A binder for this site on YtcD, an HTH-type transcriptional regulator from Pseudonocardiaceae, faces a mixed surface: helices that set leucines and valines beside acidic and basic side chains. It must cover the nonpolar groups without stranding a charge away from water. Every structure here is predicted, and each verdict on binding is computed from those models rather than measured.

The target sequence: MTFLADCPTRTGLDLVSGTWTLVVMHALRDTAKRPRALREEIGGISAKSLNETLRRRERNRLVRHVKIAEAPPRVDYHLTELGRGLLLALDPLAAWVAEHESELPT

The starting 74-residue minibinder, the first parent sequence: SAVAGLSPRMRRYYERIRRMAEFYGRYGPLVLGGTSERVARAFTRYVRRQVRDLPPADQEVLLRLAEEELARAR

This is the structural model for those sequences.
């Protein structure tokens, strides 16, 4: 129980959990985008799911929004330096999984 | 190459597909927890949904390009 109750590892895993987290962060890696552009690029994500994902990642300080004064008002999202760092930290793990895929279960 | 011959409309579909091929190639094994084959099948399903409003010949072109892009991104 100690591992699950007070382990920071579980909190860290929550940062990358969720169906849409990595694809949204990846879509933001080069440039800020408004939600409509993200939905068009990703495809298959609902507005509700995207907004929930963006809100969660903003609470984690991995993304941030900027309000643009337009008519109607516009909000762009971008990856923070912390978010970019997390995405880069996952590259060697993803590479390791790909390299050993024939050895891994399922 | 086949990319150079794409119409502006087809180019828009191709660019979306290319960006997602980068994601699937780089993070697909981690996110899907699977083999290269599982990643390829998931990406093909994604591409088919994106291009379903195009004529069959155009769909076939983009599906072929998508396979090449996934291989390149791996």
């Amino acid at each position: 129980m100690t591992f699950l109750a007070d382990c920071p590892t579980r909190t860290g895993l929550d940062l990358v959990s969720g169906t849409w987290t990595l694809v949204v962060m990846h879509a933001l890696r080069d440039t800020a985008k408004r939600p409509r552009a993200l939905r068009e690029e990703i495809g298959g994500i609902s507005a509700k799911s995207l907004n929930e994902t963006l809100r969660r990642r903003e609470r984690n300080r991995l993304v941030r929004h900027v309000k643009i004064a337009e008519a109607p008002p516009r909000v762009d999202y971008h990856l923070t330096e912390l978010g970019r760092g997390l995405l880069l930290a996952l590259d060697p793990l993803a590479a390791w999984v790909a390299e050993h895929e024939s050895e891994l279960p399922t | 190459s086949a990319v150079a011959g794409l119409s502006p409309r087809m180019r828009r579909y191709y660019e979306r597909i290319r960006r997602m091929a980068e994601f699937y190639g780089r993070y697909g094994p981690l996110v899907l927890g699977g083999t290269s084959e599982r990643v390829a099948r998931a990406f093909t399903r994604y591409v088919r949904r994106q291009v379903r409003d195009l004529p069959p010949a155009d769909q076939e072109v983009l599906l072929r390009l998508a396979e090449e892009e996934l291989a390149r991104a791996r």

Mutations are always in the binder, and each design is compared with the parent sequence, the best so far.

Problem. How does F23M/Y27H/L30I, in helix 1, affect binding?

Solution. Predicted binding is greatly reduced, with no reliable pose. In the parent, Phe23 rests on target Leu22, Val23 and His26, and Leu30 on target Leu93 and Ala94. Tyr27 lies against target His26, Leu87 and Leu90 and hydrogen-bonds to Asp91 and the Leu87 backbone. Flexible methionine and shorter histidine may fill these spaces poorly.

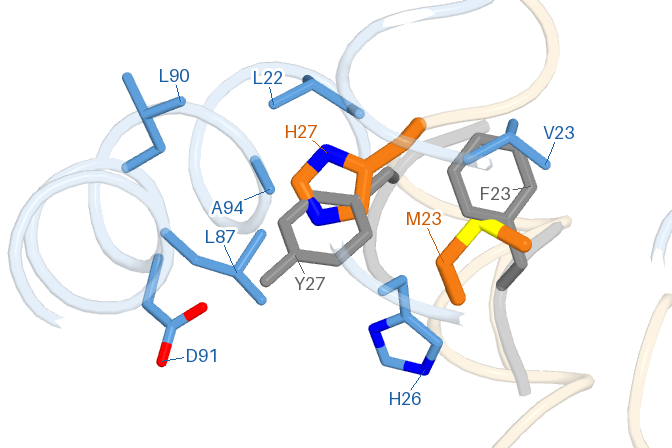
Y27H and F23M near target Leu22, His26 and Asp91, with old side chains gray, new ones orange and target residues blue. Dashes in these pictures mark polar contacts in a single prediction; the discussion ignores those that don't recur across predictions.

Problem. What follows from E22S/F23L/R26Q in helix 1?

Solution. The design is predicted to bind far worse. Glutamine removes a positive charge near target Arg29, but serine forfeits Glu22's salt bridge to that arginine, and leucine lacks Phe23's flat ring. No dependable complex emerges.

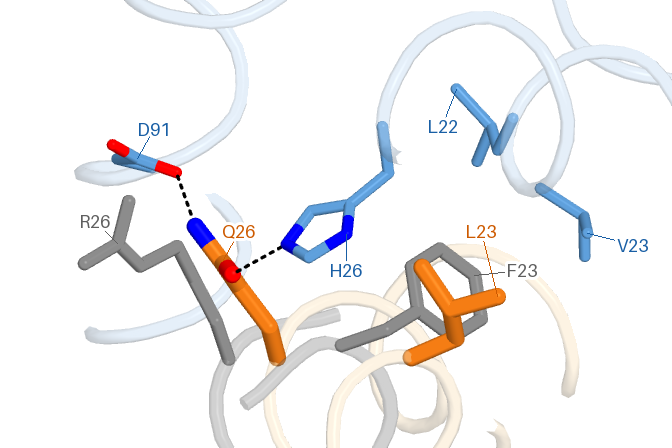
F23L and R26Q beside target Leu22, Val23, His26 and Asp91.

Problem. Consider M20I/R26G in helix 1 together with Y46I in helix 2.

Solution. The combination is predicted to be strongly deleterious, leaving the pose uncertain. Met20 touches target Val23 in the parent, and Tyr46 hydrogen-bonds to the target's Glu41 backbone. Isoleucine cannot make that bond, and glycine may loosen helix 1.

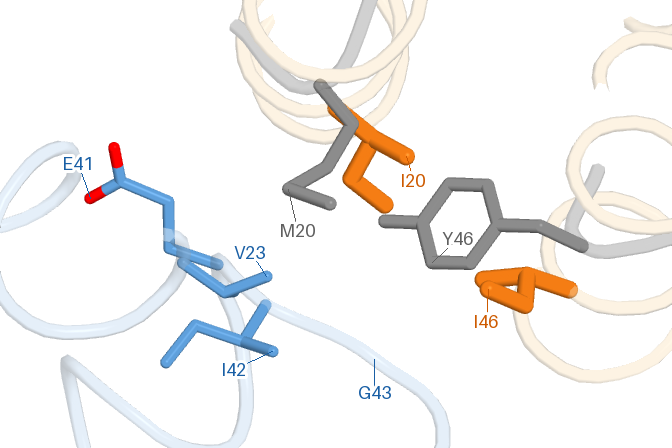
M20I and Y46I near target Val23, Glu41 and Ile42.

Problem. How does E22D/F23Y/L30G compare with the parent?

Solution. It is far inferior by the score and cannot be placed confidently. Aspartate shortens the reach toward target Arg29, tyrosine brings a hydroxyl to a largely nonpolar patch, and glycine uncovers target Leu93 and Ala94. Any of these could be responsible.

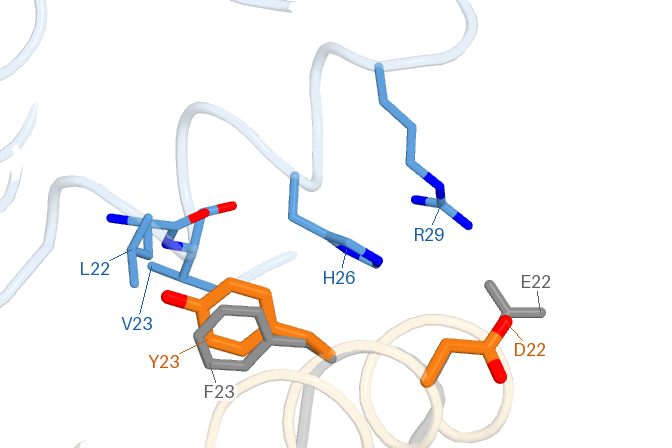
F23Y and E22D, overlaid on the parent's pose, with target Val23, His26 and Arg29.

Problem. What is the effect of R12K/Y13P/L30V in helix 1?

Solution. Predicted binding is improved, and this becomes the parent sequence. Positions 12 and 13 make no lasting target contact before or after, while the smaller Val30 still covers target Leu93 and Ala94. Binder Arg26 gains a salt bridge to target Asp91, and Arg38 a hydrogen bond to the target's Thr106 backbone. Meanwhile, Tyr27 loses its bond to target Asp91, and Pro29 its contact with target Ala98. The binder may settle differently, but the contacts single out no mutation.

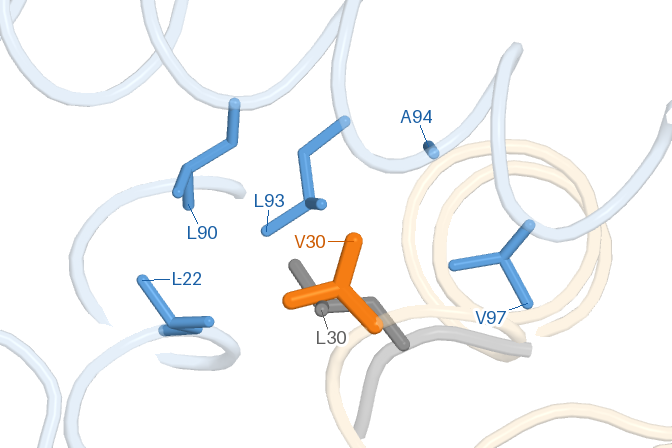
L30V among target Leu90, Leu93, Ala94 and Val97.

Problem. How does the new parent respond to R16H/R26A/Y46F?

Solution. Predicted binding falls sharply, and the pose becomes doubtful. Arg16, in helix 1, and Tyr46 hydrogen-bond to the backbones of target Glu40 and Ile42, respectively. Histidine is shorter, phenylalanine has no hydroxyl, and alanine cannot pair with target Asp91, so several polar links are probably lost together.

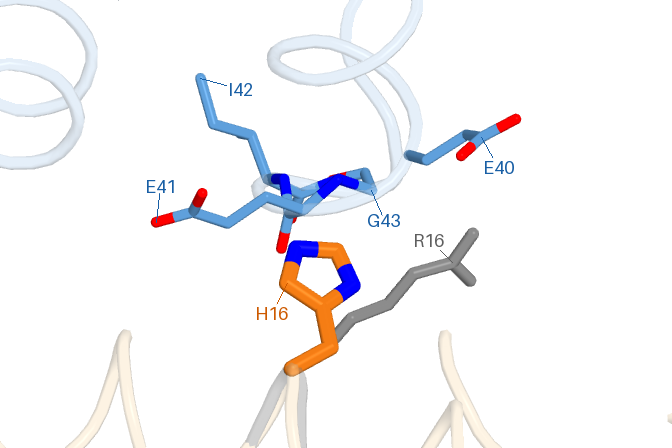
R16H, overlaid on the parent's pose, beside target Glu40 to Gly43.

Problem. What does F23I/Y27F/V30L do?

Solution. It is predicted to bind much worse, without a trustworthy pose. Leu30 was accommodated in the starting design, so suspicion falls on the others. Branched isoleucine replaces the ring against target His26, and phenylalanine cannot make Tyr27's hydrogen bond to the target's Leu87 backbone.

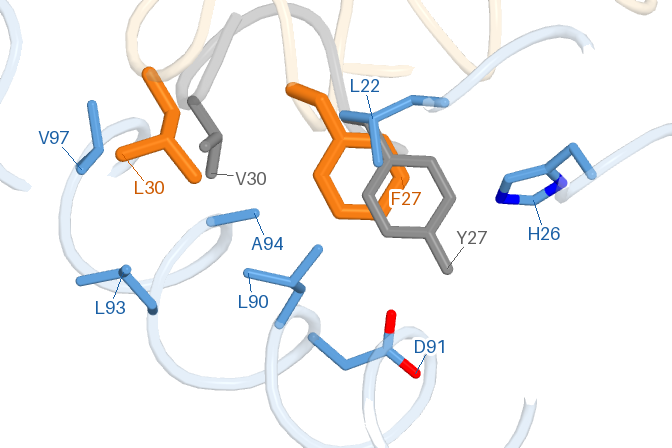
Y27F and V30L near target His26, Asp91, Leu93 and Ala94.

Problem. Evaluate M20K/R38K/Y46F.

Solution. This set is predicted to be highly deleterious, and no convincing complex forms. Lys20 would put a charge against nonpolar target Val23. In helix 2, Lys38 may not reproduce arginine's bond to the target's Thr106 backbone, and the Tyr46 hydroxyl is again missing.

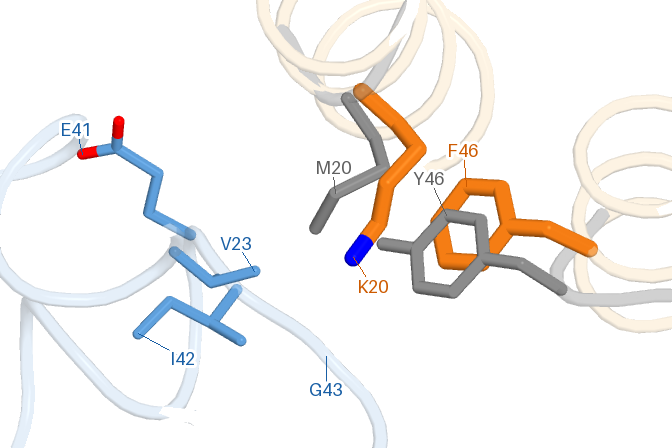
Y46F and M20K with target Val23, Glu41 and Ile42.

Problem. Where does R26F/Y27H/R49K stand?

Solution. It is much inferior by the score, with an unresolved pose. Arg49, in helix 2, has no stable target contact to lose. Likelier causes are the loss of Arg26's pairing with target Asp91 and the smaller ring at position 27.

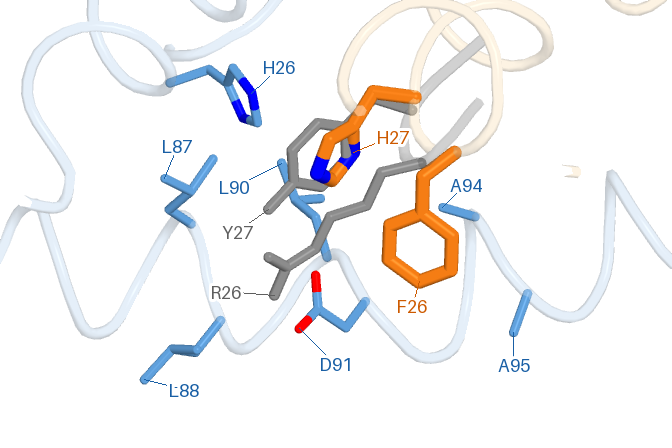
Y27H and R26F near target His26, Leu87 and Asp91.

Problem. What happens with R19E/E22Y/G34D?

Solution. Predicted binding drops steeply, and the placement is unreliable. Arg19, in helix 1, lies near target Lys33 but forms a salt bridge with target Glu41, which glutamate would repel. Tyr22 gives up the salt bridge to target Arg29. In the loop, Gly34 only grazes target Val97 and Glu101, where aspartate could add further repulsion.

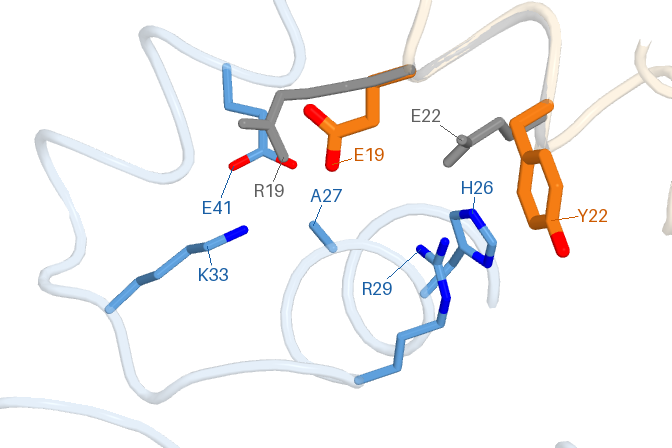
R19E and E22Y, overlaid on the parent's pose, with target Arg29, Lys33 and Glu41.

Problem. How does R16G/R19N/F23Q fare?

Solution. The design is predicted to bind far worse and finds no clear pose. It removes two arginines facing target Glu40 and Glu41 and offers a polar amide to target Leu22 and Val23, plausibly weakening both electrostatics and packing.

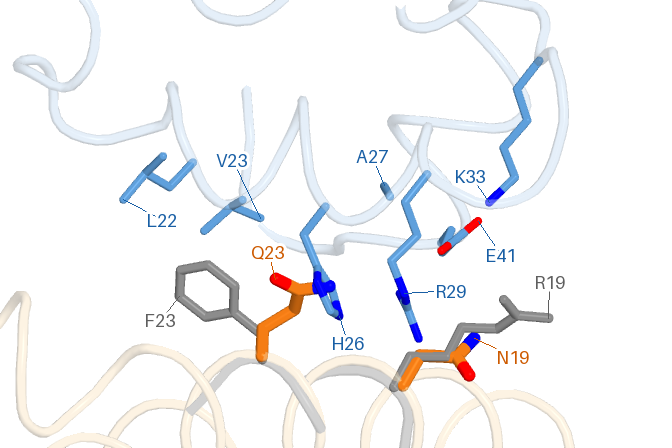
F23Q and R19N, overlaid on the parent's pose, near target Val23, His26 and Glu41.

Problem. Assess R16E/T35Y/S36K.

Solution. Predicted binding is severely reduced, leaving no credible pose. In the parent, loop residue Thr35 touches target Glu101 and Thr106, and Ser36, starting helix 2, holds Glu101 through both backbone and side chain. Larger residues may disrupt this close fit despite lysine's complementary charge, and Glu16 would face target acids.

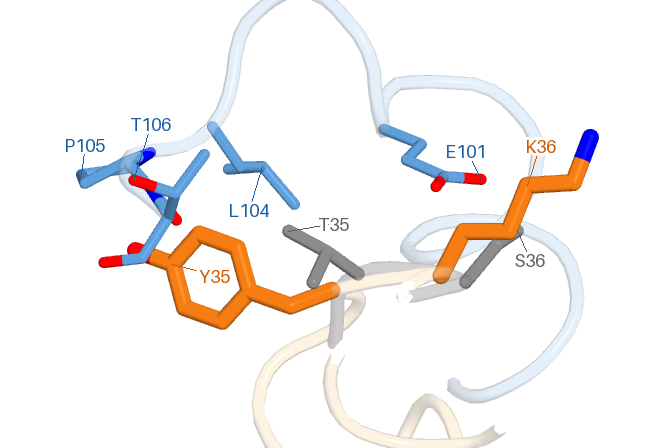
T35Y and S36K, overlaid on the parent's pose, beside target Glu101 and Thr106.

Problem. What is the outcome of R19Q/E37A/Q50E?

Solution. It is predicted to be very deleterious, with the pose in doubt. In helix 2, Glu37 only brushes target Glu101, and Gln50 target Gly43 and Gly44. Losing Arg19's salt bridge to target Glu41 is a plausible cause, though the new acid at position 50 may contribute.

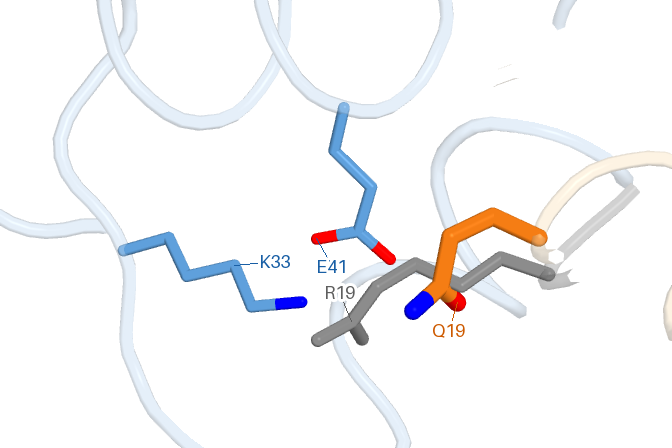
R19Q with target Lys33 and Glu41.

Problem. How does R19K/E22L/R26D perform?

Solution. It is far inferior by the score and lacks a secure pose. Lys19 keeps its charge, but Leu22 cannot pair with target Arg29, and Asp26 would probably repel target Asp91.

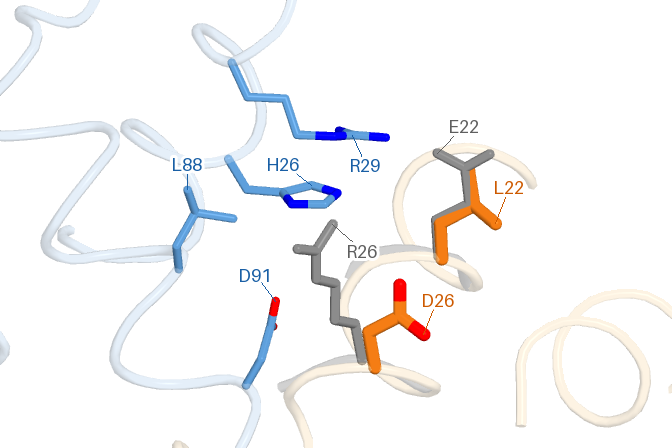
R26D and E22L, overlaid on the parent's pose, near target Arg29 and Asp91.

Problem. What does E22D/F23L/E37S bring?

Solution. Predicted binding is much reduced, and the complex is again uncertain. Glu37 is peripheral, so the likelier costs are a shorter acid facing target Arg29 and the missing ring against target Leu22, Val23 and His26.

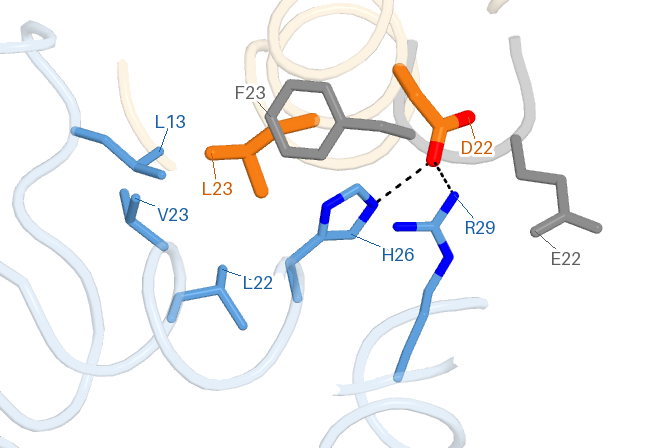
F23L and E22D with target Leu22, Val23, His26 and Arg29.

Problem. What results from P29I/V30L/T35S?

Solution. The design is predicted to bind far better, and all three mutations are kept. Near the end of helix 1, Pro29 touches only target Val97, whereas Ile29 also covers Ala98 and Glu101. Leu30 keeps target Leu93 and Ala94, and Ser35 makes less contact than threonine did. Binder Tyr27 regains its hydrogen bond to target Asp91, and Met20 reaches target Glu41. Arg26 loses its salt bridge, and Arg16 trades its backbone bond for packing on target Glu40. Broader nonpolar coverage by Ile29 may explain the gain, although no design isolates it.

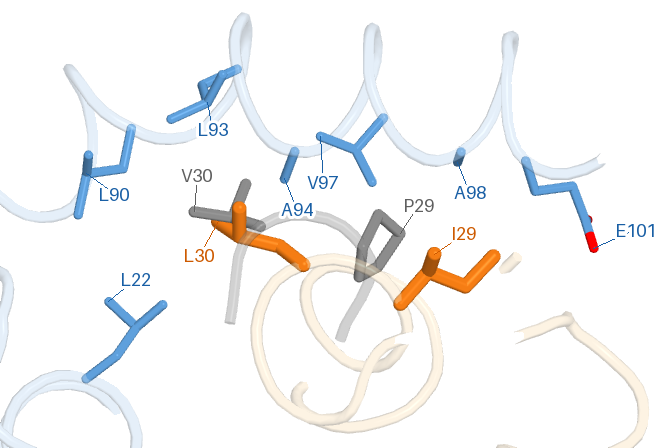
V30L and P29I against target Leu93, Ala94, Val97, Ala98 and Glu101.

This design is the best overall, with a confidently modelled interface and far better predicted binding than the start. It carries R12K/Y13P/P29I/T35S, with Leu30 restored.

The final sequence: SAVAGLSPRMRKPYERIRRMAEFYGRYGILVLGGSSERVARAFTRYVRRQVRDLPPADQEVLLRLAEEELARAR

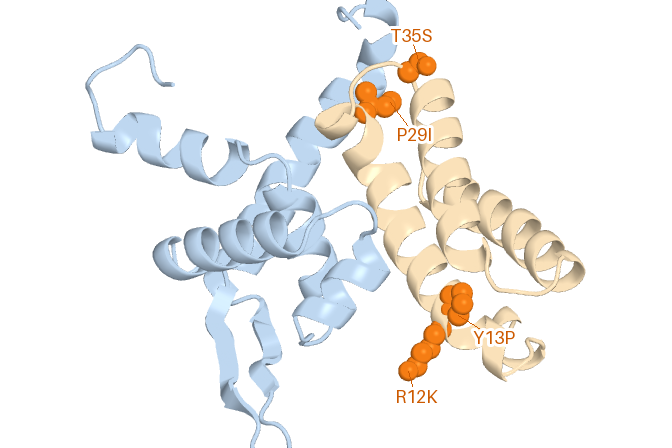
The final complex, with the target pale blue, the binder pale orange and side chains that differ from the start as orange spheres.

The predictions favor a nonpolar face on binder helix 1: Met20 over target Val23 and Ile42, Phe23 over target Leu22, Val23 and His26, and Tyr27 packed against the target with its hydroxyl available to Asp91. Ile29 extends this face across target Val97 and Ala98, and leucine or valine at position 30 covers target Leu93 and Ala94.

Around that face, they favor Arg16 and Arg19 toward target Glu40 and Glu41, a small Ser36 bonding to target Glu101, and Tyr46 bonding to the target backbone near Glu41. The salt bridges of binder Glu22 and Arg26 are absent from the final model and so appear less essential, though no design replacing either residue improves. Avoid replacing the aromatics at positions 23, 27 and 46, placing acids opposite target acids, or crowding positions 35 and 36. Because every design changes three residues, these preferences remain inferences from combinations.